Client: The target is the molybdopterin synthase sulfur carrier subunit from Pseudomonadota.

Target sequence: MLSLVYFAWVREAIGRDEERIERPAPGTTVAALIAALAARGGAYAEAFGQPDKLRAALDQRFVPLDSPIGEARELAIFPPVTGG

Starting nanobody: QVQLQESGGGLVQPGGSLRLSCAASGFTKNTYAESWVRQAPGEGREWVSSIETKGGIIFYAKSVKGRFTIARDNVKNTLYLLMDSLKSDDTAVYYCAKLSLIRGRFEHSWGQGTQVTVSS

The two are predicted to dock like this:
């Protein structure tokens, strides 16, 4: 399982602070997962609809969105520090 | 300028099966994910399933997991929803959608919908 953790206005838009999902296929990037979440529509489309306005961390390490998720246990998704 | 056309809906008895198709035509630039969403009479839209085009991530709503299967034929540019063990509360208009990135924003393109009716 992979844990998704949401912060700030991302958490508020979705209405939950975390979610567990089945681990995606090897080589899956953070960007691909963000697209899959946005495709759900509703609050997910609102929260994840502008990927350039998002930041990510894998196991508490800041990563570019094109980074593979790899063996990470946790993916955090949040806005930039200066707002969003 | 993508055009989406659903088909395969119809009247079926409980426990029955249907396969929905969503054919896409026109330019499908920057498609990142595809979805099925349904709307029952008098209800809001309910997300059913999604498939991400690059990473192969598939999600199902809890209400359909184990009964429905989403699939894609890349050669025909067609999205499918295989529905088994249908129940009366699966009755709805089913829409397909494509998620594209346009000017930094994900936007959905929607089909016209196909009616699925499950009744004895």

Consultant: Every structure and outcome here is a prediction, with no measured affinity behind it.

Client: For the first round, tell me what F106Y in the binder does to affinity for the target.

Consultant: It leaves predicted affinity about unchanged. Phe106, in the CDR3 loop, lies against the target's Ala35, Ala38, Gly49 and Pro51, and forms a backbone-to-backbone hydrogen bond with Gly49. Tyrosine preserves all of this, so its hydroxyl seems tolerated but adds nothing. The starting sequence remains the template, our best design so far.

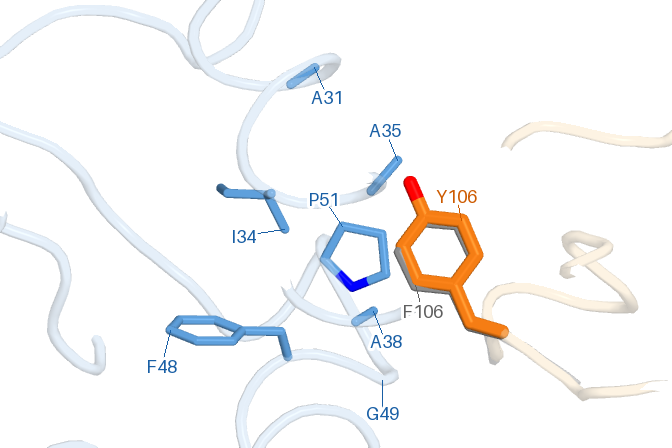
F106Y, with the old side chain in gray, the new one in orange, and target residues including Ala35, Ala38, Gly49 and Pro51 in blue. Here and below, any dashes link polar atoms that lie close in one sampled model; the discussion ignores those that don't recur across predictions.

Client: Does F106L make the binder–target association less stable?

Consultant: Yes, the modelled association becomes less stable, and the variant has no reliable placement. Leucine is still hydrophobic, but it may lack the reach and flat face that let the ring span the target's alanines and Pro51.

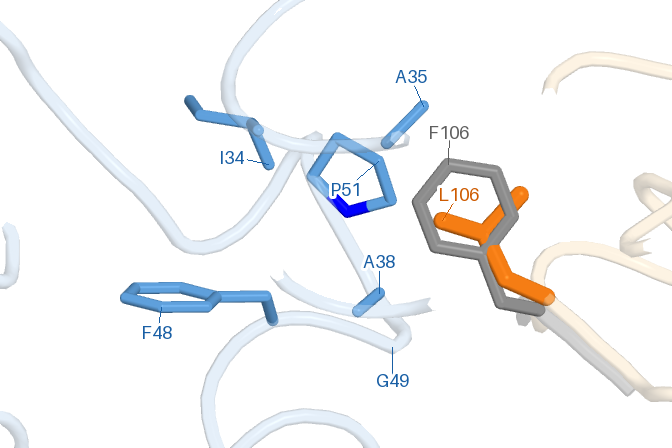
F106L beside target Ala35, Ala38, Gly49 and Pro51.

Client: How does F59W fare against the target compared with the template?

Consultant: It fares worse in the prediction. Phe59, in CDR2, nestles among target Ile21, Leu33, Ala36, Leu37 and Arg40, a largely hydrophobic patch. Where tryptophan would sit is uncertain, but its larger ring system may overfill the space.

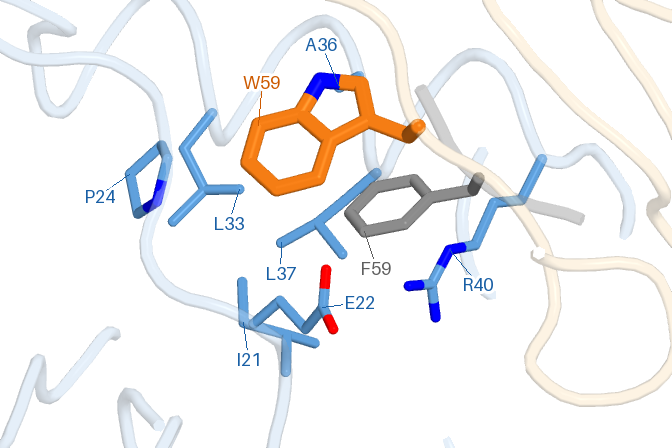
F59W among target Ile21, Leu33, Ala36, Leu37 and Arg40.

Client: Does F106K tend to improve or spoil binding?

Consultant: It is expected to spoil it, and no dependable binding geometry emerges. Lysine puts a flexible, charged chain where a ring covered target Ala35, Ala38 and Pro51, whose side chains offer nothing to offset a charge.

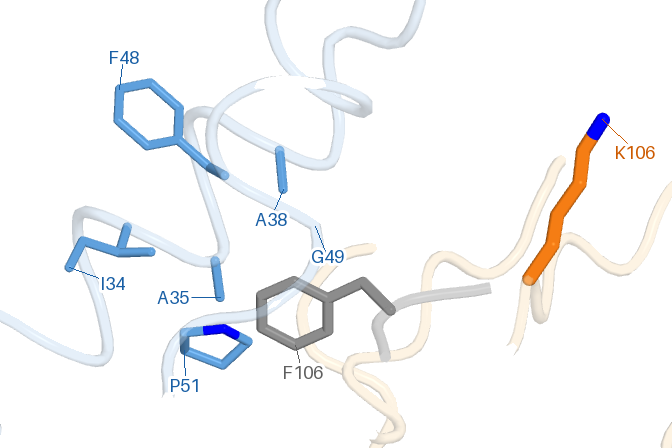
F106K laid onto the template's pose, near target Ala35, Ala38 and Pro51.

Client: Tell me what L99I does to affinity.

Consultant: It lowers predicted affinity. Leu99, in CDR3, rests on Ala35, Ala38 and Ala39 of the target helix. Isoleucine is the same size but branches closer to the backbone, so shape probably matters here, though the new contacts are too uncertain to confirm that.

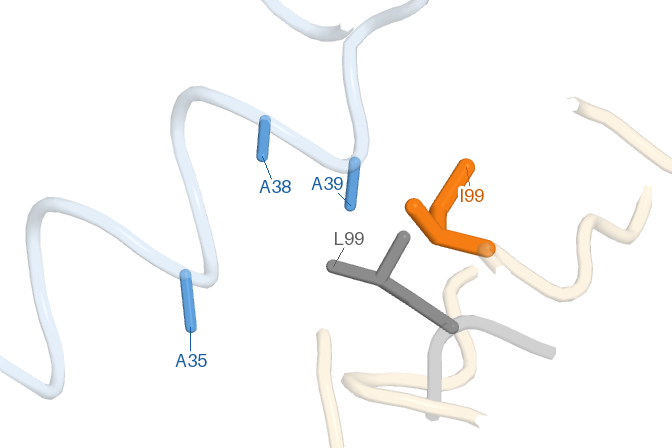
L99I against target Ala35, Ala38 and Ala39.

Client: Does S50G make the association less stable?

Consultant: Yes, it is computed to be less stable. Ser50, in CDR2, only grazes target Ala39 and Arg40, and the glycine variant cannot be placed with confidence. The contacts do not explain the loss, though glycine might loosen the binder's backbone.

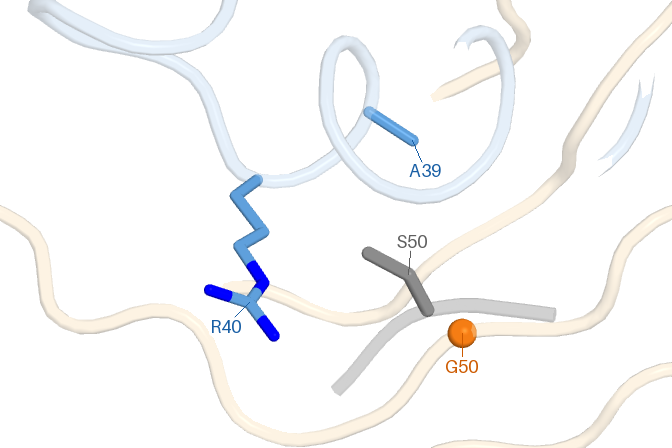
S50G near target Ala39 and Arg40.

Client: How does F59V compare with the template?

Consultant: It is predicted to fare worse. Its position is unresolved, but valine is probably too short to fill the patch around target Ile21, Leu33 and Leu37. With tryptophan also losing, phenylalanine looks well sized for this site.

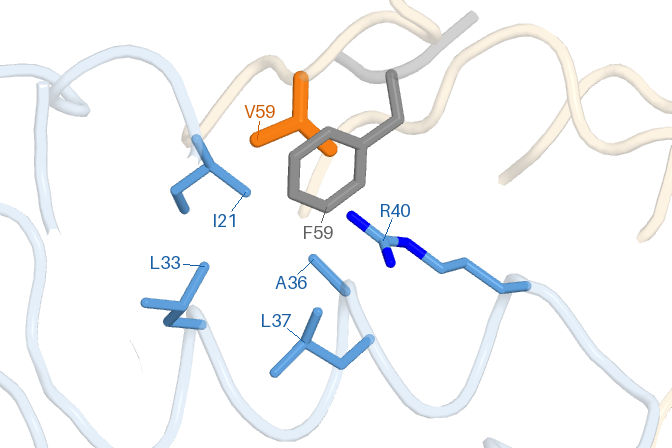
F59V facing target Ile21, Leu33, Ala36, Leu37 and Arg40.

Client: Would L99W+R105T improve or spoil binding?

Consultant: The pair is predicted to spoil it, leaving the binding mode unclear. In the template's CDR3, Leu99 meets the target's helical alanines and Arg105 leans on target Gln50. Tryptophan could disturb the former contact and the shorter threonine could lose the latter, but this round cannot separate them.

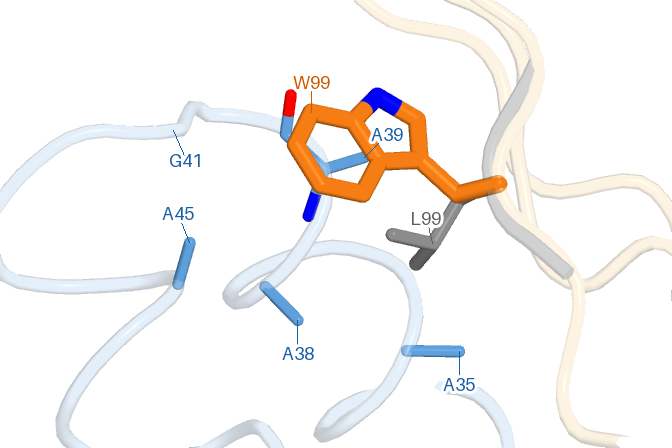
L99W from the paired edit, laid onto the template's pose near target Ala35, Ala38 and Ala39.

Client: What does E52F do to affinity?

Consultant: It lowers the computed affinity. Glu52, in CDR2, sits against target Ala32 and Ala36. Those nonpolar neighbours might seem to invite phenylalanine, yet the variant finds no convincing fit. A rigid ring may be too bulky so close to the helix.

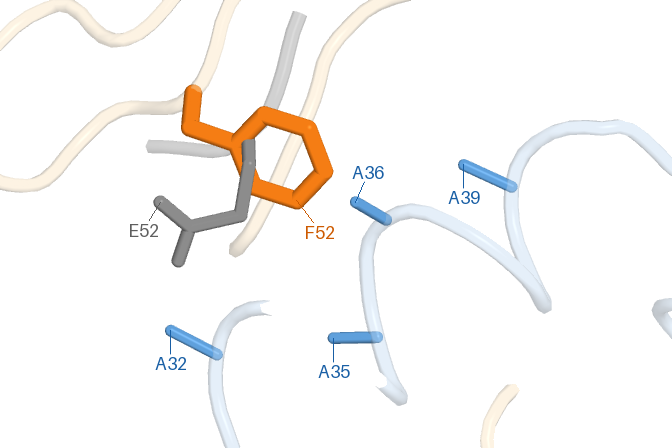
E52F beside target Ala32, Ala35, Ala36 and Ala39.

Client: Does G55Y make the association less stable?

Consultant: No, the predicted association becomes far more stable. Gly55, in CDR2, scarcely reaches target Ala25 and Thr28. Tyrosine lies along target Gly27, Thr28, Thr29 and Ala32 and hydrogen-bonds to the Gly27 backbone. The gain plausibly comes from covering a loop that glycine left mostly bare. G55Y joins the template.

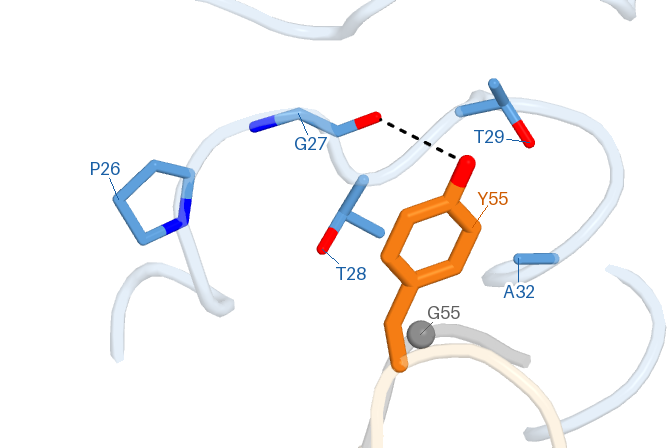
G55Y alongside target Gly27, Thr28, Thr29 and Ala32.

Client: How does E52D+L101G fare against that new template?

Consultant: Far worse, by prediction, with no trustworthy arrangement of the complex. Aspartate keeps Glu52's charge but shortens its reach toward target Ala32 and Ala36. Glycine removes the CDR3 side chain that touches target Pro51. Either or both could cost packing.

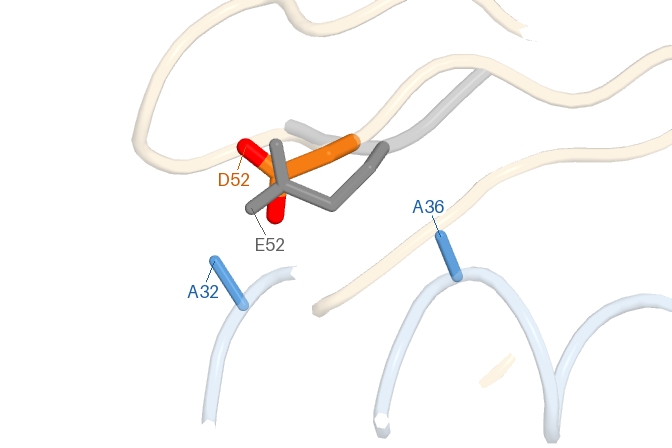
E52D from the paired edit, with target Ala32 and Ala36.

Client: Does Y55H tend to improve or spoil binding?

Consultant: It tends to spoil it in the model. Histidine still meets target Thr28 and Ala32, but loses the contacts with Gly27 and Thr29, including the hydrogen bond. Its smaller ring apparently cannot reach as far along the loop.

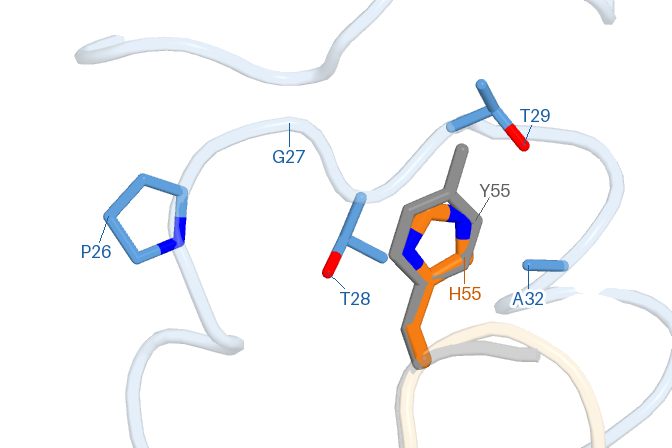
Y55H near target Gly27, Thr28, Thr29 and Ala32.

Client: Tell me what L101I+F106R does to affinity.

Consultant: It lowers predicted affinity sharply. The binder's Leu101 and Phe106 both touch target Pro51, and their replacements cannot be located reliably. Arginine on that nonpolar patch is a likely culprit, given the lysine result, but isoleucine may contribute too.

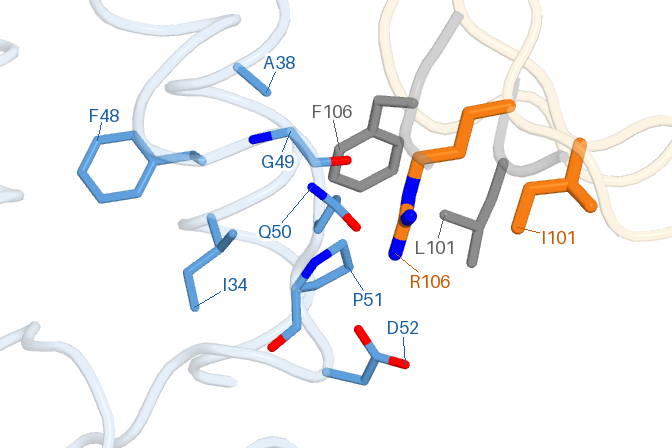
L101I+F106R laid onto the template's pose, near target Ala38, Gly49, Gln50 and Pro51.

Client: Does L99W alone make the association less stable?

Consultant: Yes, much less stable as modelled. In this template Leu99 contacts target Ala38 and Ala39. Tryptophan keeps Ala39, gives up Ala38 and reaches Gly41 and Ala45, while binder Ser50 settles against target Ala39. These contacts do not explain so large a loss. Together with L99I, the result suggests that leucine's particular shape matters.

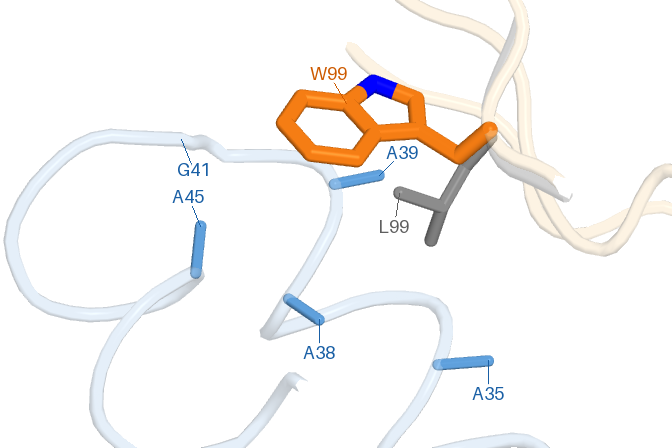
L99W beside target Ala38, Ala39, Gly41 and Ala45.

Client: Could you describe how H108F fares compared with the template?

Consultant: It fares better in the prediction. His108, in CDR3, only skims target Ala38, Ala39, Gly41 and Ala45, whereas phenylalanine sits firmly against Ala39 and Gly41. A nonpolar ring probably suits this alanine and glycine surface better than polar histidine does. The template now carries G55Y+H108F.

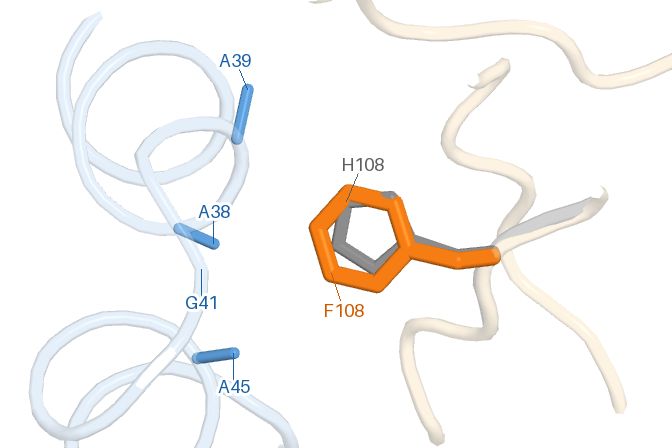
H108F next to target Ala38, Ala39, Gly41 and Ala45.

Client: Would Y55N+F108Y improve or spoil binding?

Consultant: It is expected to spoil it badly, and the resulting geometry is uncertain. Asparagine removes the ring lying along target Gly27 and Thr28, while tyrosine adds a hydroxyl to the ring facing target Ala39 and Gly41. Y55H makes the first edit suspect, but neither is isolated here.

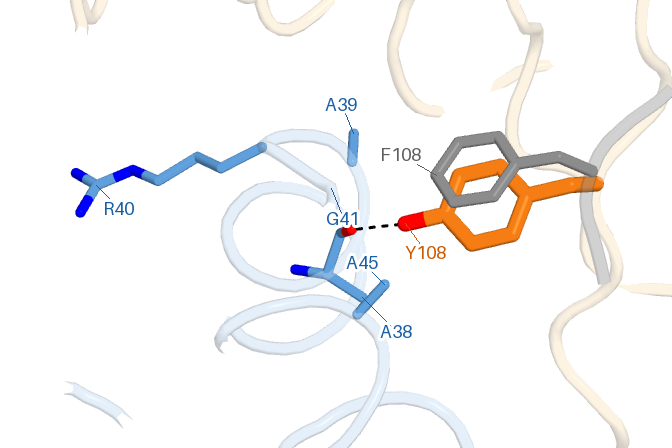
F108Y from the paired edit, near target Ala39, Gly41 and Ala45.

Client: What does F106Y do to affinity on the current template?

Consultant: It again leaves predicted affinity about the same. Either ring covers target Ala35, Ala38, Gly49 and Pro51, with the backbone hydrogen bond to Gly49 intact. The template keeps Phe106.

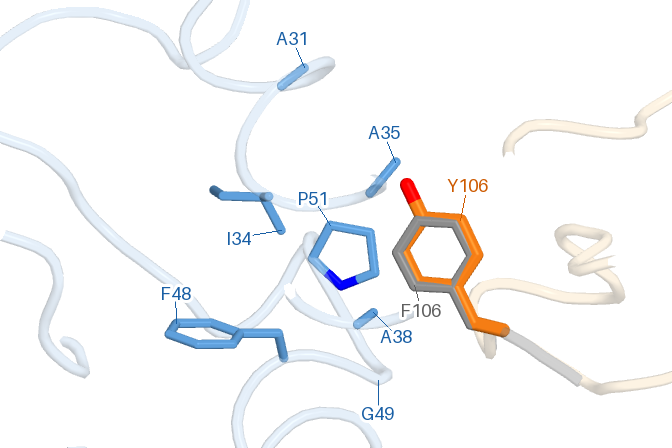
F106Y with target Ala35, Ala38, Gly49 and Pro51.

Client: Does Y32R+S100L make the association less stable?

Consultant: No, the computed association becomes more stable. Binder position 32, in CDR1, merely brushes target Ala35 as either tyrosine or arginine, and position 100, in CDR3, has no lasting target contact before or after. Neighbouring Leu99 does regain its contact with target Ala35, so the effect may be indirect, through loop shape. Neither edit can be credited alone, and both enter the template.

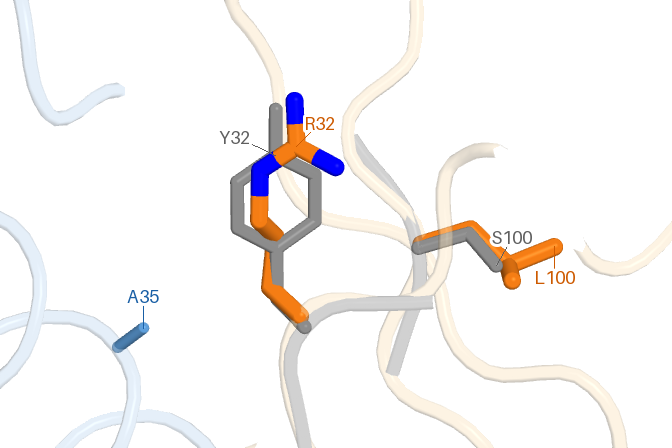
Y32R+S100L with target Ala35.

Client: How does E52W fare against the template?

Consultant: It is predicted to fare far worse. Glu52's fit against target Ala32 and Ala36 gives way to a poorly defined complex. As with phenylalanine, the likely trouble is too little room for an aromatic ring.

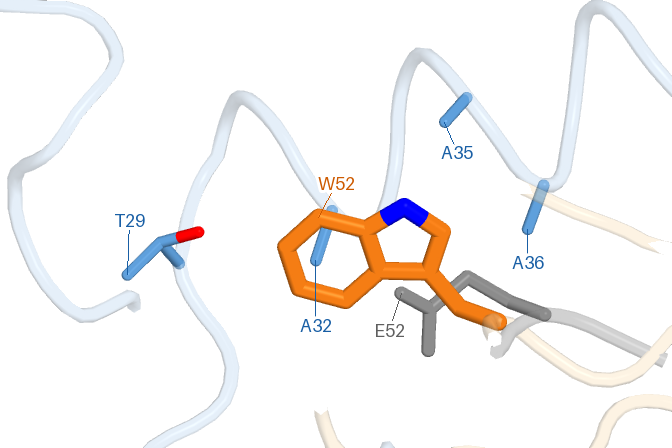
E52W near target Thr29, Ala32, Ala35 and Ala36.

Client: Which design comes out best overall?

Consultant: The one carrying Y32R+G55Y+S100L+H108F. Its predicted binding is far better than the starting nanobody's, and its interface is modelled with confidence.

Its sequence: QVQLQESGGGLVQPGGSLRLSCAASGFTKNTRAESWVRQAPGEGREWVSSIETKYGIIFYAKSVKGRFTIARDNVKNTLYLLMDSLKSDDTAVYYCAKLLLIRGRFEFSWGQGTQVTVSS

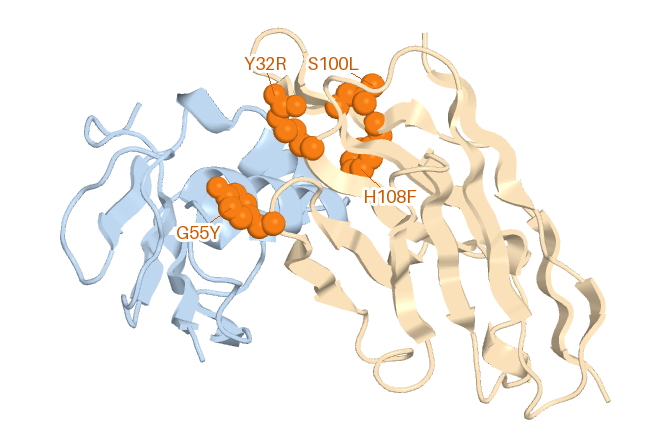
The whole final complex, with the target in pale blue, the binder in pale orange and the side chains of Y32R+G55Y+S100L+H108F as orange spheres.

Client: So what does this target want from a binder?

Consultant: The predictions favor closely fitted, mostly nonpolar side chains over the target's alanine-rich helix, from Ala32 to Arg40, with aromatic rings extending to either side.

In CDR2, they favor tyrosine at 55 to cover the loop at target Gly27 and bond to its backbone, phenylalanine at 59 for the patch around target Leu33 and Leu37, and glutamate at 52 against the helix. In CDR3, they favor leucine at 99 on the alanines, phenylalanine or tyrosine at 106 beside target Pro51, and phenylalanine at 108 over target Ala39, Gly41 and Ala45. The binder's Arg32 and Leu100 are favored as a pair, despite little direct contact.

Supporting contacts include binder Ser35 hydrogen-bonding to the backbone of target Ala39, and binder Trp47, Ile57, Leu101 and Arg105 meeting target Arg40, Leu33, Pro51 and Gln50 respectively. None of these is edited alone, so their preferences remain open.

In the binder, the predictions argue against large rings at 52, glycine at 50, histidine at 55, a much larger or smaller side chain at 59, and leucine or a positive charge at 106. At 99, even isoleucine and tryptophan lose ground, so a hydrophobic side chain seems to help only when its shape also fits.